# Mutating an antibody Fv against a Gfo/Idh/MocA family oxidoreductase

Target, a bacterial Gfo/Idh/MocA family oxidoreductase: MTLRWGIIGCGDVAERKGGPAIWGVKGSELVAVMRRDATKAEDFARRHGARRWYTKAEELLADPEVNAVYVATPPYLHHHYTVKAAEAGKHVMCEKPMAMNVQQCREMITACKEKGVFFRK

Starting Fv (heavy chain H: and light chain L:, each numbered sequentially): VH: EVQLVESGGGLVQPGRSLTLSCGASGFTLSDHAMHWVRQAPGKGLEWVSGIYTYEDLTGYADSVKGRFIISRDNAKNSLYLHMRSLTAEDTALYYCAKNPRDPGRYPPYLDYWGQGTLVTVSS VL: QSVLTQPPSVSAAPGQKVAISCSGSTSNIGFFTVSWYQQFPGTAPKLLLYDDNKRPSGIPDRFSGSKSGTSATLGITGLQTGDEAVYFCSTALNANNIYLFGGGTKLTVL

Here is the predicted structure of the unmutated complex.
């Protein structure tokens, strides 16, 4: 199965850490990126070959060509975007730290399990 | 001028197959995500299937998955719906519809619709 | 039963205004953008509004859209007899690439 990745929070951490594992690995492709700054989102997409760029995560999560999401926002947003990605039926990879507390971590794992999608840290 | 013209509907018996066609003019069909949406007589709208610009990735509603196949022929600028194992619940007016083209995003709405072709599944 | 709930009908006199509601959940309207479609008898649906409140070219500004929480509203002012139609709300479901449609609201202009 080819993973078609969207990055939520396509910033410096995404470019240096999880991003290379997406665009440099067979069986994975970068399809879309999201960042609130439209110019920086488009620039990131152009530099790494993503076909689409968004300024809102919900628009990326509505993209039918995306089946996996790398959440690389600041940690206080990890729970929110992981749960929303799982509800959208997307596989999830989340940057460290996983969440702000144990309760949030449990909710993220449960959401992915209930939707039948993978969750990776 | 954008136009979508569906054809191929008709009366069929349960368990049989039928292929619908949608001819597009005024735009290049392969530049757009394309969809089939159906409307049972006197009822609302139900999304059936979509085909997208990334390597013709396809999607299906649960009610038709495994029975229906969406495809397109870019040389003919045409969209198709191959329907197998038809039941009475498939009786509907079938619309061809498109998303607008946007090179930077997937637009989640259907900006042009055809007039539909009627499929009646009855003994 | 439609996942998106609309009143079956609304009515008002020419020149007046109406609001057509569309109720959903945090998994659909509460997260994704809403579009609206107008369908005259015997014709195909036509895009009326997209991205919650934007009008395509040719749609007059007396048609407006709004969204609050898990509910969306189509507003029509200055009602005309030519506005009699069925109005459908719609939103995306990302997971299976499914469009959800409301059950439709029949507008009668009396």

No binder here was made or assayed; all structures and outcomes are predictions.

## Step 1: H:P103R

H:Pro103, in CDR-H3, only grazed target Trp53. The arginine variant scored above the starting design and became the reference. H:Arg103 found no lasting partner on the target, so the contacts did not explain the gain.

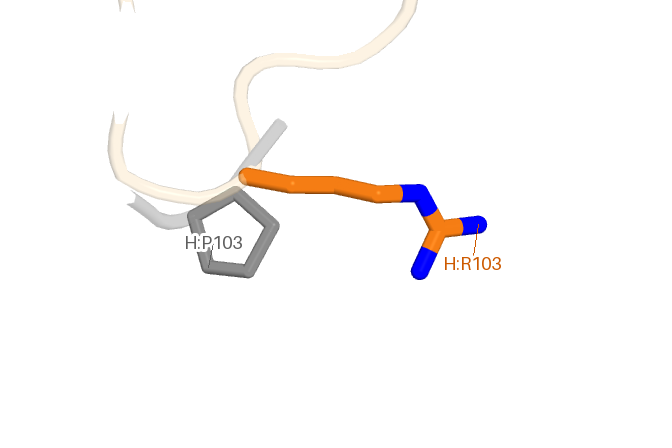
H:P103R, with the old side chain gray and the new one orange; target residues, otherwise blue, are too distant to be drawn. In every panel, a dashed line is a polar contact in that particular model; some don't hold up in repeat predictions, and the text doesn't count them.

## Step 2: H:R105K

In CDR-H3, H:Arg105 lay against target Tyr54 and formed a salt bridge with target Glu59. Lysine scored level with the reference and was not kept. It held the tyrosine contact without the bridge, suggesting that the bridge mattered little in this background.

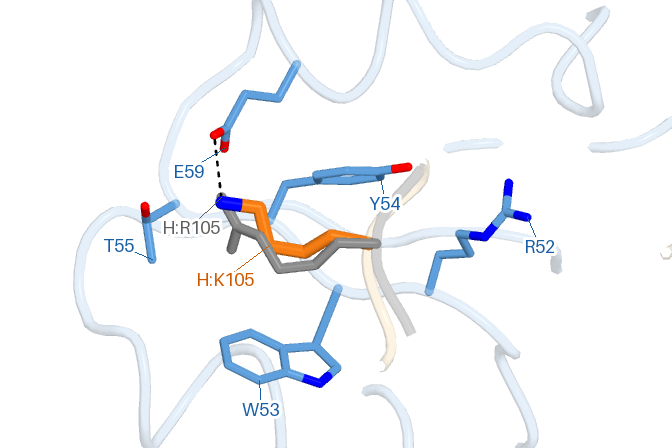
H:R105K beside target Trp53, Tyr54 and Glu59.

## Step 3: L:F32M

L:Phe32, in CDR-L1, covered target Leu61 and Ala62. Methionine underperformed in silico and was dropped. It reached only the alanine, and L:Ala95 lost its backbone hydrogen bond to target Ala88, although H:Tyr54 gained packing against target Glu29. A broad, rigid ring probably covered this hydrophobic helix surface better than a flexible chain.

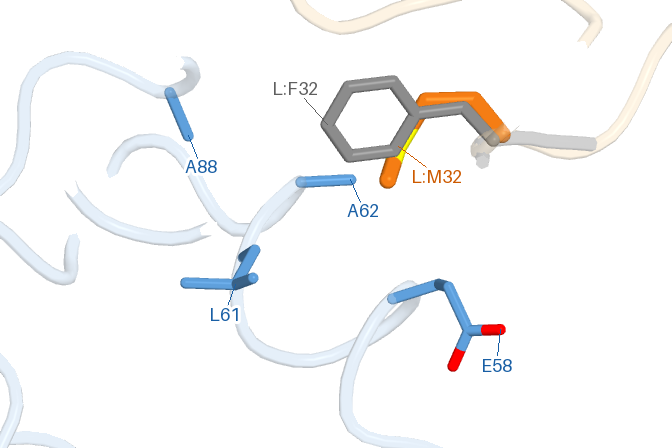
L:F32M with target Leu61, Ala62 and Ala88.

## Step 4: H:Y54N + H:G104W + L:T26E + L:F31W

H:Tyr54, in CDR-H2, touched target Arg4, Arg51 and Glu65, and hydrogen-bonded to Glu29 and, through backbone, Glu65. H:Gly104 and L:Thr26 had backbone hydrogen bonds with target Trp53 and Lys84, respectively. L:Phe31 rested on target Glu58, Leu61 and Lys84.

The combination scored far below the reference and was discarded. It could not be placed reliably on the target, and no single mutation could be blamed.

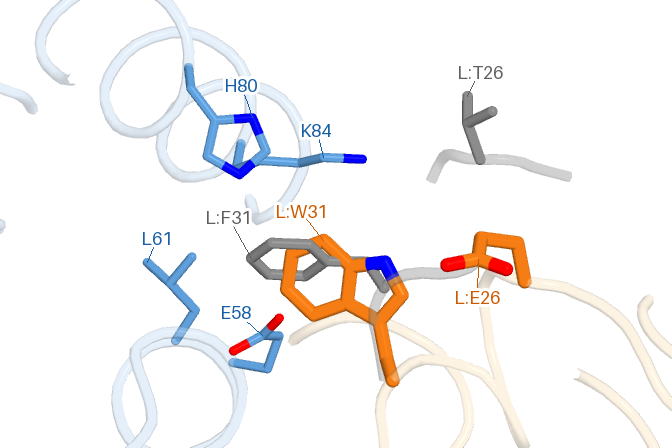
L:F31W and L:T26E near target Glu58, Leu61, His80 and Lys84.

## Step 5: H:G104P

H:Gly104, in CDR-H3, met target strand residue Trp53 through a backbone-to-backbone hydrogen bond. With proline, the design outperformed the reference in silico and replaced it.

H:Pro104 kept the bond and added packing against the tryptophan. Nearby, H:Asp102 traded its salt bridge with target Arg51 for packing and a backbone hydrogen bond with target Arg52. H:Arg103 approached the like-charged target Arg51, and H:Arg105 lost its bridge to target Glu59. The added contacts and a stiffer loop may have outweighed those costs.

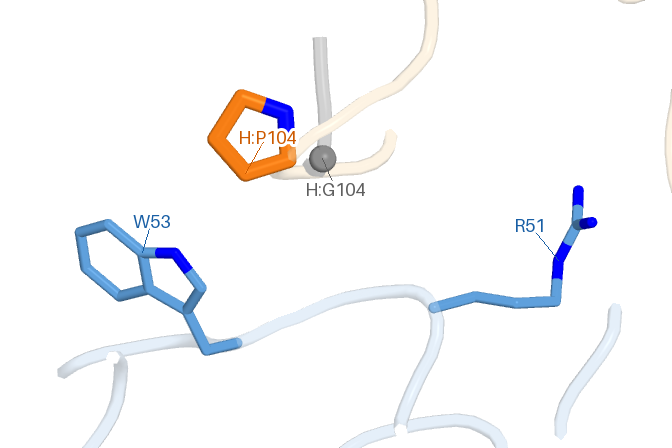
H:G104P next to target Arg51 and Trp53.

## Step 6: H:Y54F

H:Tyr54 sat among target Arg4, Glu29, Arg51 and Glu65, hydrogen-bonding to both glutamates. Removing its hydroxyl left the design scoring far below the reference, so tyrosine stayed. Phenylalanine touched target Arg4, Val31, Arg51 and Glu65, but the hydrogen bonds were gone. Their loss was the likely cause, and it was not offset by H:Glu55 no longer lying near the like-charged target Glu29.

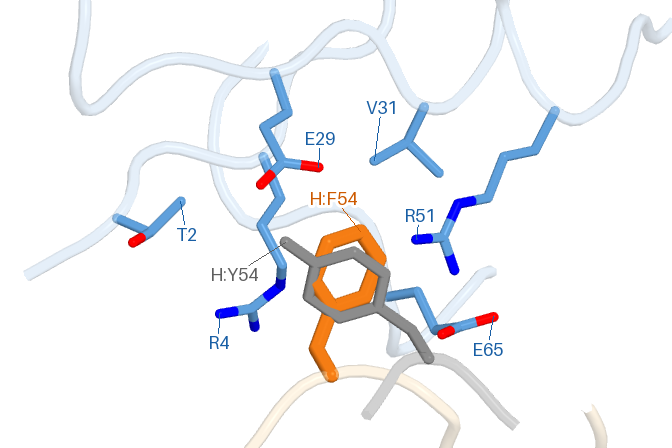
H:Y54F among target Arg4, Glu29, Val31, Arg51 and Glu65.

## Step 7: L:A95I

The backbone of L:Ala95, in CDR-L3, hydrogen-bonded to that of target Ala88. Isoleucine made no clear difference, and the reference stood. Packing against target Glu87 and Ala88 replaced the bond, perhaps an even trade.

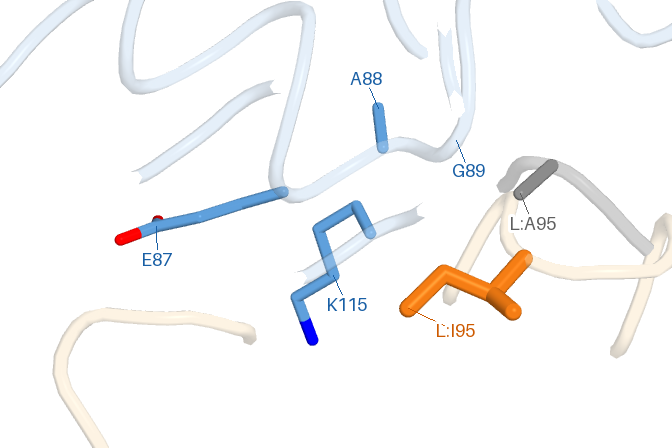
L:A95I alongside target Glu87 and Ala88.

## Step 8: H:Y54D + H:D102Y + H:R103P + L:N94S

H:Tyr54 hydrogen-bonded to target Glu29 and Glu65, and H:Asp102 formed a salt bridge with target Arg52. H:Arg103 lay near target Arg51, while L:Asn94 touched target Ala88. This set heavily underperformed in silico and was rejected. No dependable binding geometry emerged. Given step 6, losing the tyrosine plausibly contributed, but its share was not isolated.

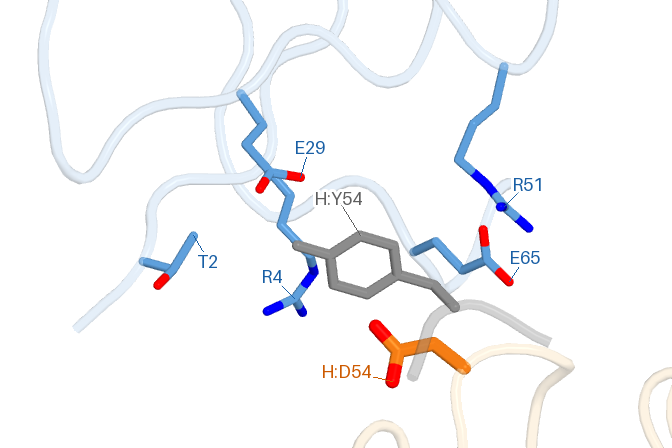
H:Y54D, overlaid on the earlier design's pose, with target Arg4, Glu29, Arg51 and Glu65.

## Step 9: H:Y52F + H:E55K + H:R101P + H:R105K

In CDR-H2, H:Tyr52 leaned on target Pro64 and Glu65, and H:Glu55 sat near the like-charged target Glu29. In CDR-H3, H:Arg101 had no persistent target contact, while H:Arg105 touched target Trp53 and Tyr54. The variant scored above the reference, and all four mutations were carried forward.

H:Phe52 preserved the ring's contacts, and H:Pro101 still had no stable partner. H:Lys55 formed a salt bridge with target Glu29, while H:Lys105 kept the packing and bridged to target Glu59. Turning repulsion into attraction and regaining a bridge could explain the gain, though no mutation could be credited alone.

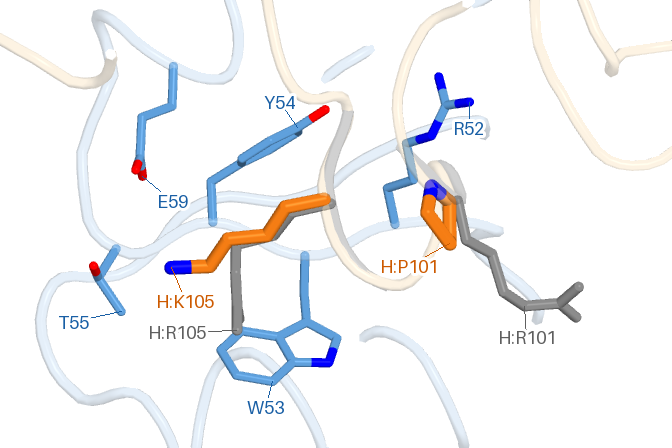
H:R105K and H:R101P, with target Trp53, Tyr54 and Glu59.

## Step 10: H:K105I

H:Lys105 ran along target Trp53 and Tyr54 and paired with target Glu59. Isoleucine scored below the new reference and was set aside. Only the tyrosine contact survived. Since losing the bridge alone had been tolerated in step 2, the shorter, branched shape probably mattered alongside the missing charge.

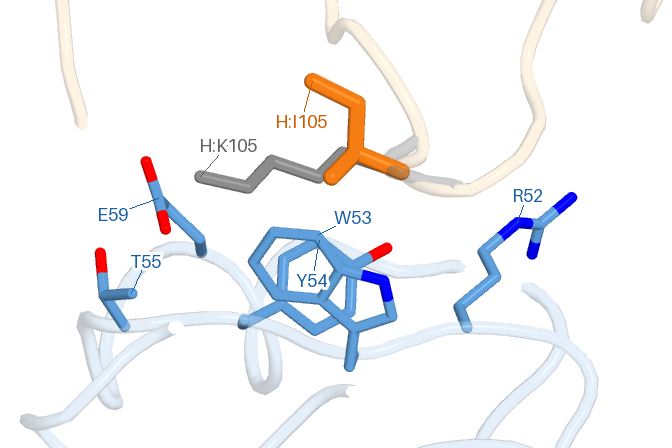
H:K105I against target Trp53, Tyr54 and Glu59.

## Step 11: L:A95I

In the current reference, L:Ala95 merely brushed target Ala88. Isoleucine again scored about even and was not adopted. It skimmed target Ala88, Gly89 and Lys115, apparently too lightly to matter.

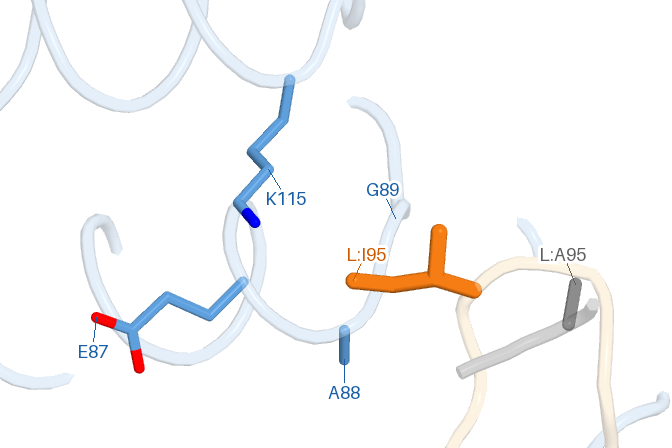
L:A95I near target Ala88, Gly89 and Lys115.

## Step 12: H:T53S

H:Thr53, in CDR-H2, hydrogen-bonded to target Arg51 and Glu65. Serine performed on a par with it in silico, leaving the reference unchanged. The same bonds formed, and L:Ala95 regained its backbone bond to target Ala88. Threonine's methyl group therefore seemed dispensable.

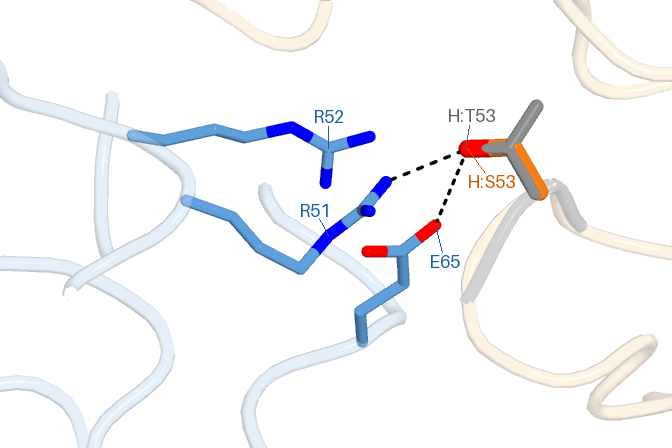
H:T53S with target Arg51, Arg52 and Glu65.

## Step 13: H:Y106F

H:Tyr106, in CDR-H3, nestled against target Arg52, Asp63 and Pro64, with a backbone hydrogen bond to target Tyr54. The mutant roughly matched the reference and was not retained. Phenylalanine reproduced every contact, suggesting that this hydroxyl, unlike that of H:Tyr54, added little.

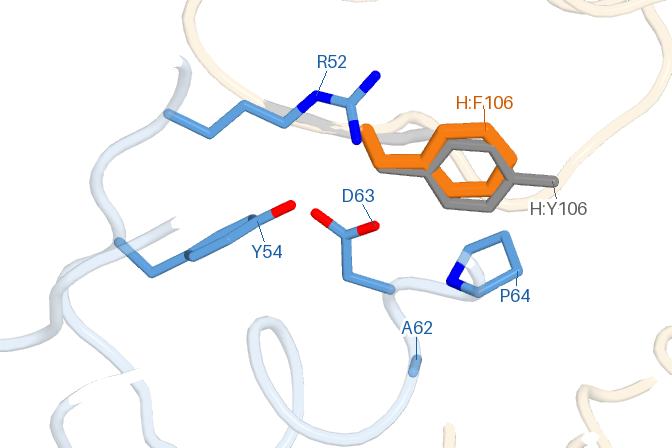
H:Y106F amid target Arg52, Tyr54, Asp63 and Pro64.

## Step 14: H:Y54S + L:F31I + L:A92E + L:L93E

H:Tyr54 engaged target Arg4, Glu29, Arg51 and Glu65, and L:Phe31 covered target Glu58, Leu61 and Lys84. In CDR-L3, L:Ala92 grazed target Ala62, and L:Leu93 brushed target Glu87 and Ala88. Together the mutations underperformed in silico, and none was kept.

H:Ser54 held only target Glu65, and L:Ile31 shifted to target Glu87 and Ala88. L:Glu92 pressed on target Ala62, while L:Glu93 lacked a lasting partner. Elsewhere, L:Phe32 gained target Ala88, but L:Thr26 lost target Lys84 and L:Ile98 lost target Pro64. Removing the aromatic rings was a plausible cause, inseparable here from adding the glutamates.

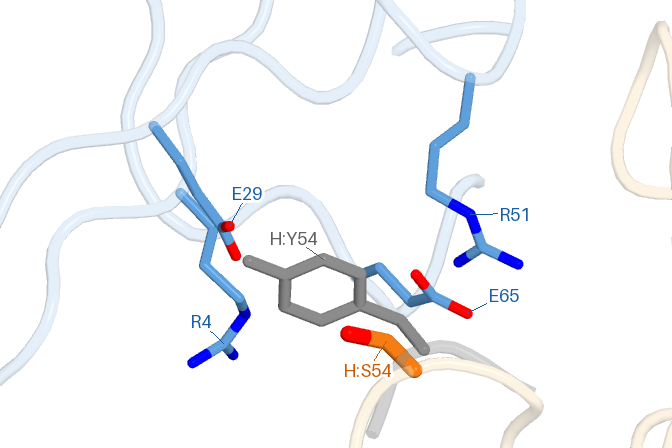
H:Y54S facing target Arg4, Glu29, Arg51 and Glu65.

## Step 15: H:F52K + H:Y54K + H:D102E + L:S27R

H:Phe52 rested on target Pro64 and Glu65, and H:Tyr54 lay against target Arg4 and Arg51 while bonding to Glu29 and Glu65. H:Asp102 paired with target Arg52, and L:Ser27 hydrogen-bonded to target Glu87. Scoring far below the reference, the variant was discarded. Its placement was too uncertain to read contacts from, although exchanging rings for lysines near target arginines may have hurt.

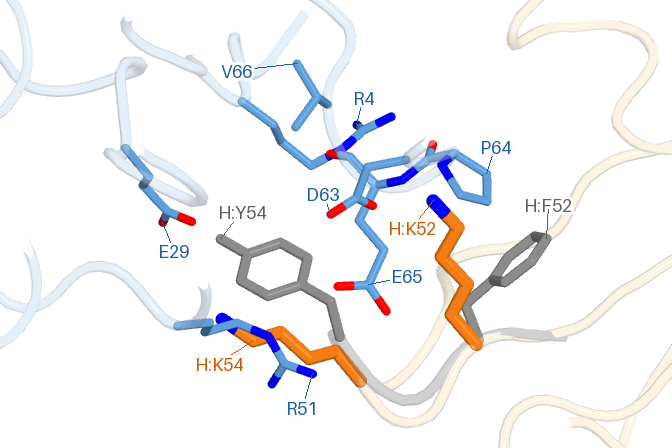
H:Y54K and H:F52K, overlaid on the earlier design's pose, with target Arg4, Glu29, Arg51, Pro64 and Glu65.

## Step 16: L:F31K

L:Phe31, in CDR-L1, spanned target helix residues Glu58, Leu61 and Lys84. Lysine underperformed by a wide margin in silico, and the reference held. It formed a salt bridge with target Glu87 but gave up the ring's packing. The hydrogen bonds of L:Thr26 to target Lys84 and L:Ser27 to target Glu87 also vanished, as did the contact of H:Leu57 with target Glu65. The charge pair apparently could not replace a ring that helped seat the loop.

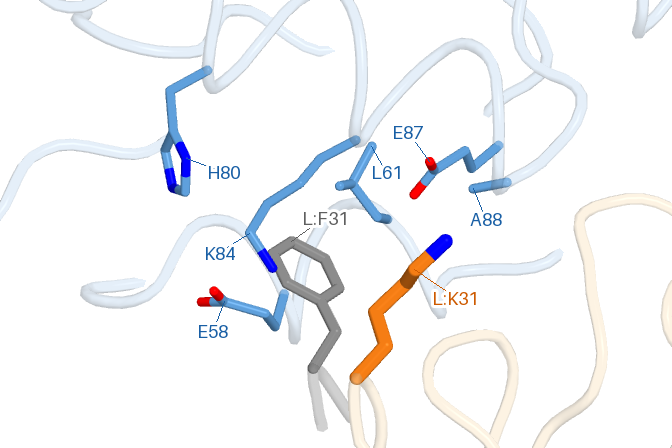
L:F31K with target Glu58, Leu61, Lys84 and Glu87.

## Final design and what the predictions favored

The best design came from step 9 and scored far above the start, with a confidently predicted interface. It carried H:Y52F + H:E55K + H:R101P + H:P103R + H:G104P + H:R105K.

Final Fv: VH: EVQLVESGGGLVQPGRSLTLSCGASGFTLSDHAMHWVRQAPGKGLEWVSGIFTYKDLTGYADSVKGRFIISRDNAKNSLYLHMRSLTAEDTALYYCAKNPPDRPKYPPYLDYWGQGTLVTVSS VL: QSVLTQPPSVSAAPGQKVAISCSGSTSNIGFFTVSWYQQFPGTAPKLLLYDDNKRPSGIPDRFSGSKSGTSATLGITGLQTGDEAVYFCSTALNANNIYLFGGGTKLTVL

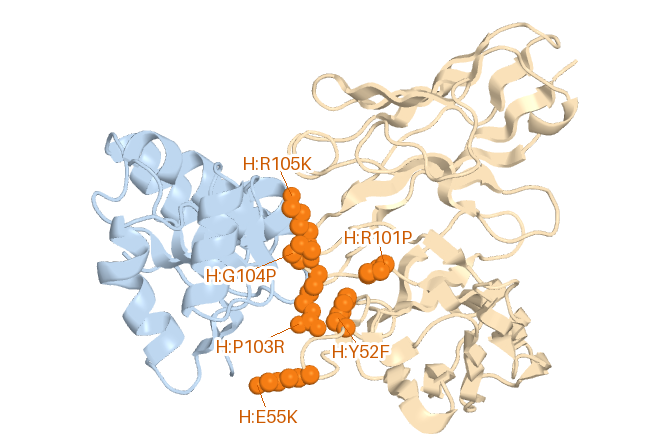
The final complex, with the target pale blue, the binder pale orange and side chains changed from the start as orange spheres.

Aromatic residues appeared to carry the interface. The predictions favored H:Tyr54, with its ring against target Arg4 and Arg51 and its hydroxyl available to target Glu29, and L:Phe31 and L:Phe32 over the patch around target Leu61. Either tyrosine or phenylalanine served at H:106, as did threonine or serine at H:53.

Along the target strand at Trp53, the predictions favored proline at H:104 and a long, positive side chain at H:105, near target Glu59. Arginine was preferred to proline at H:103 for unclear reasons. H:Lys55 complemented target Glu29 but, like H:Phe52 and H:Pro101, was supported only in combination.

The predictions argued against replacing H:Tyr54, even with phenylalanine, against isoleucine at H:105, and against exchanging the CDR-L1 rings for flexible side chains, even when a new salt bridge resulted.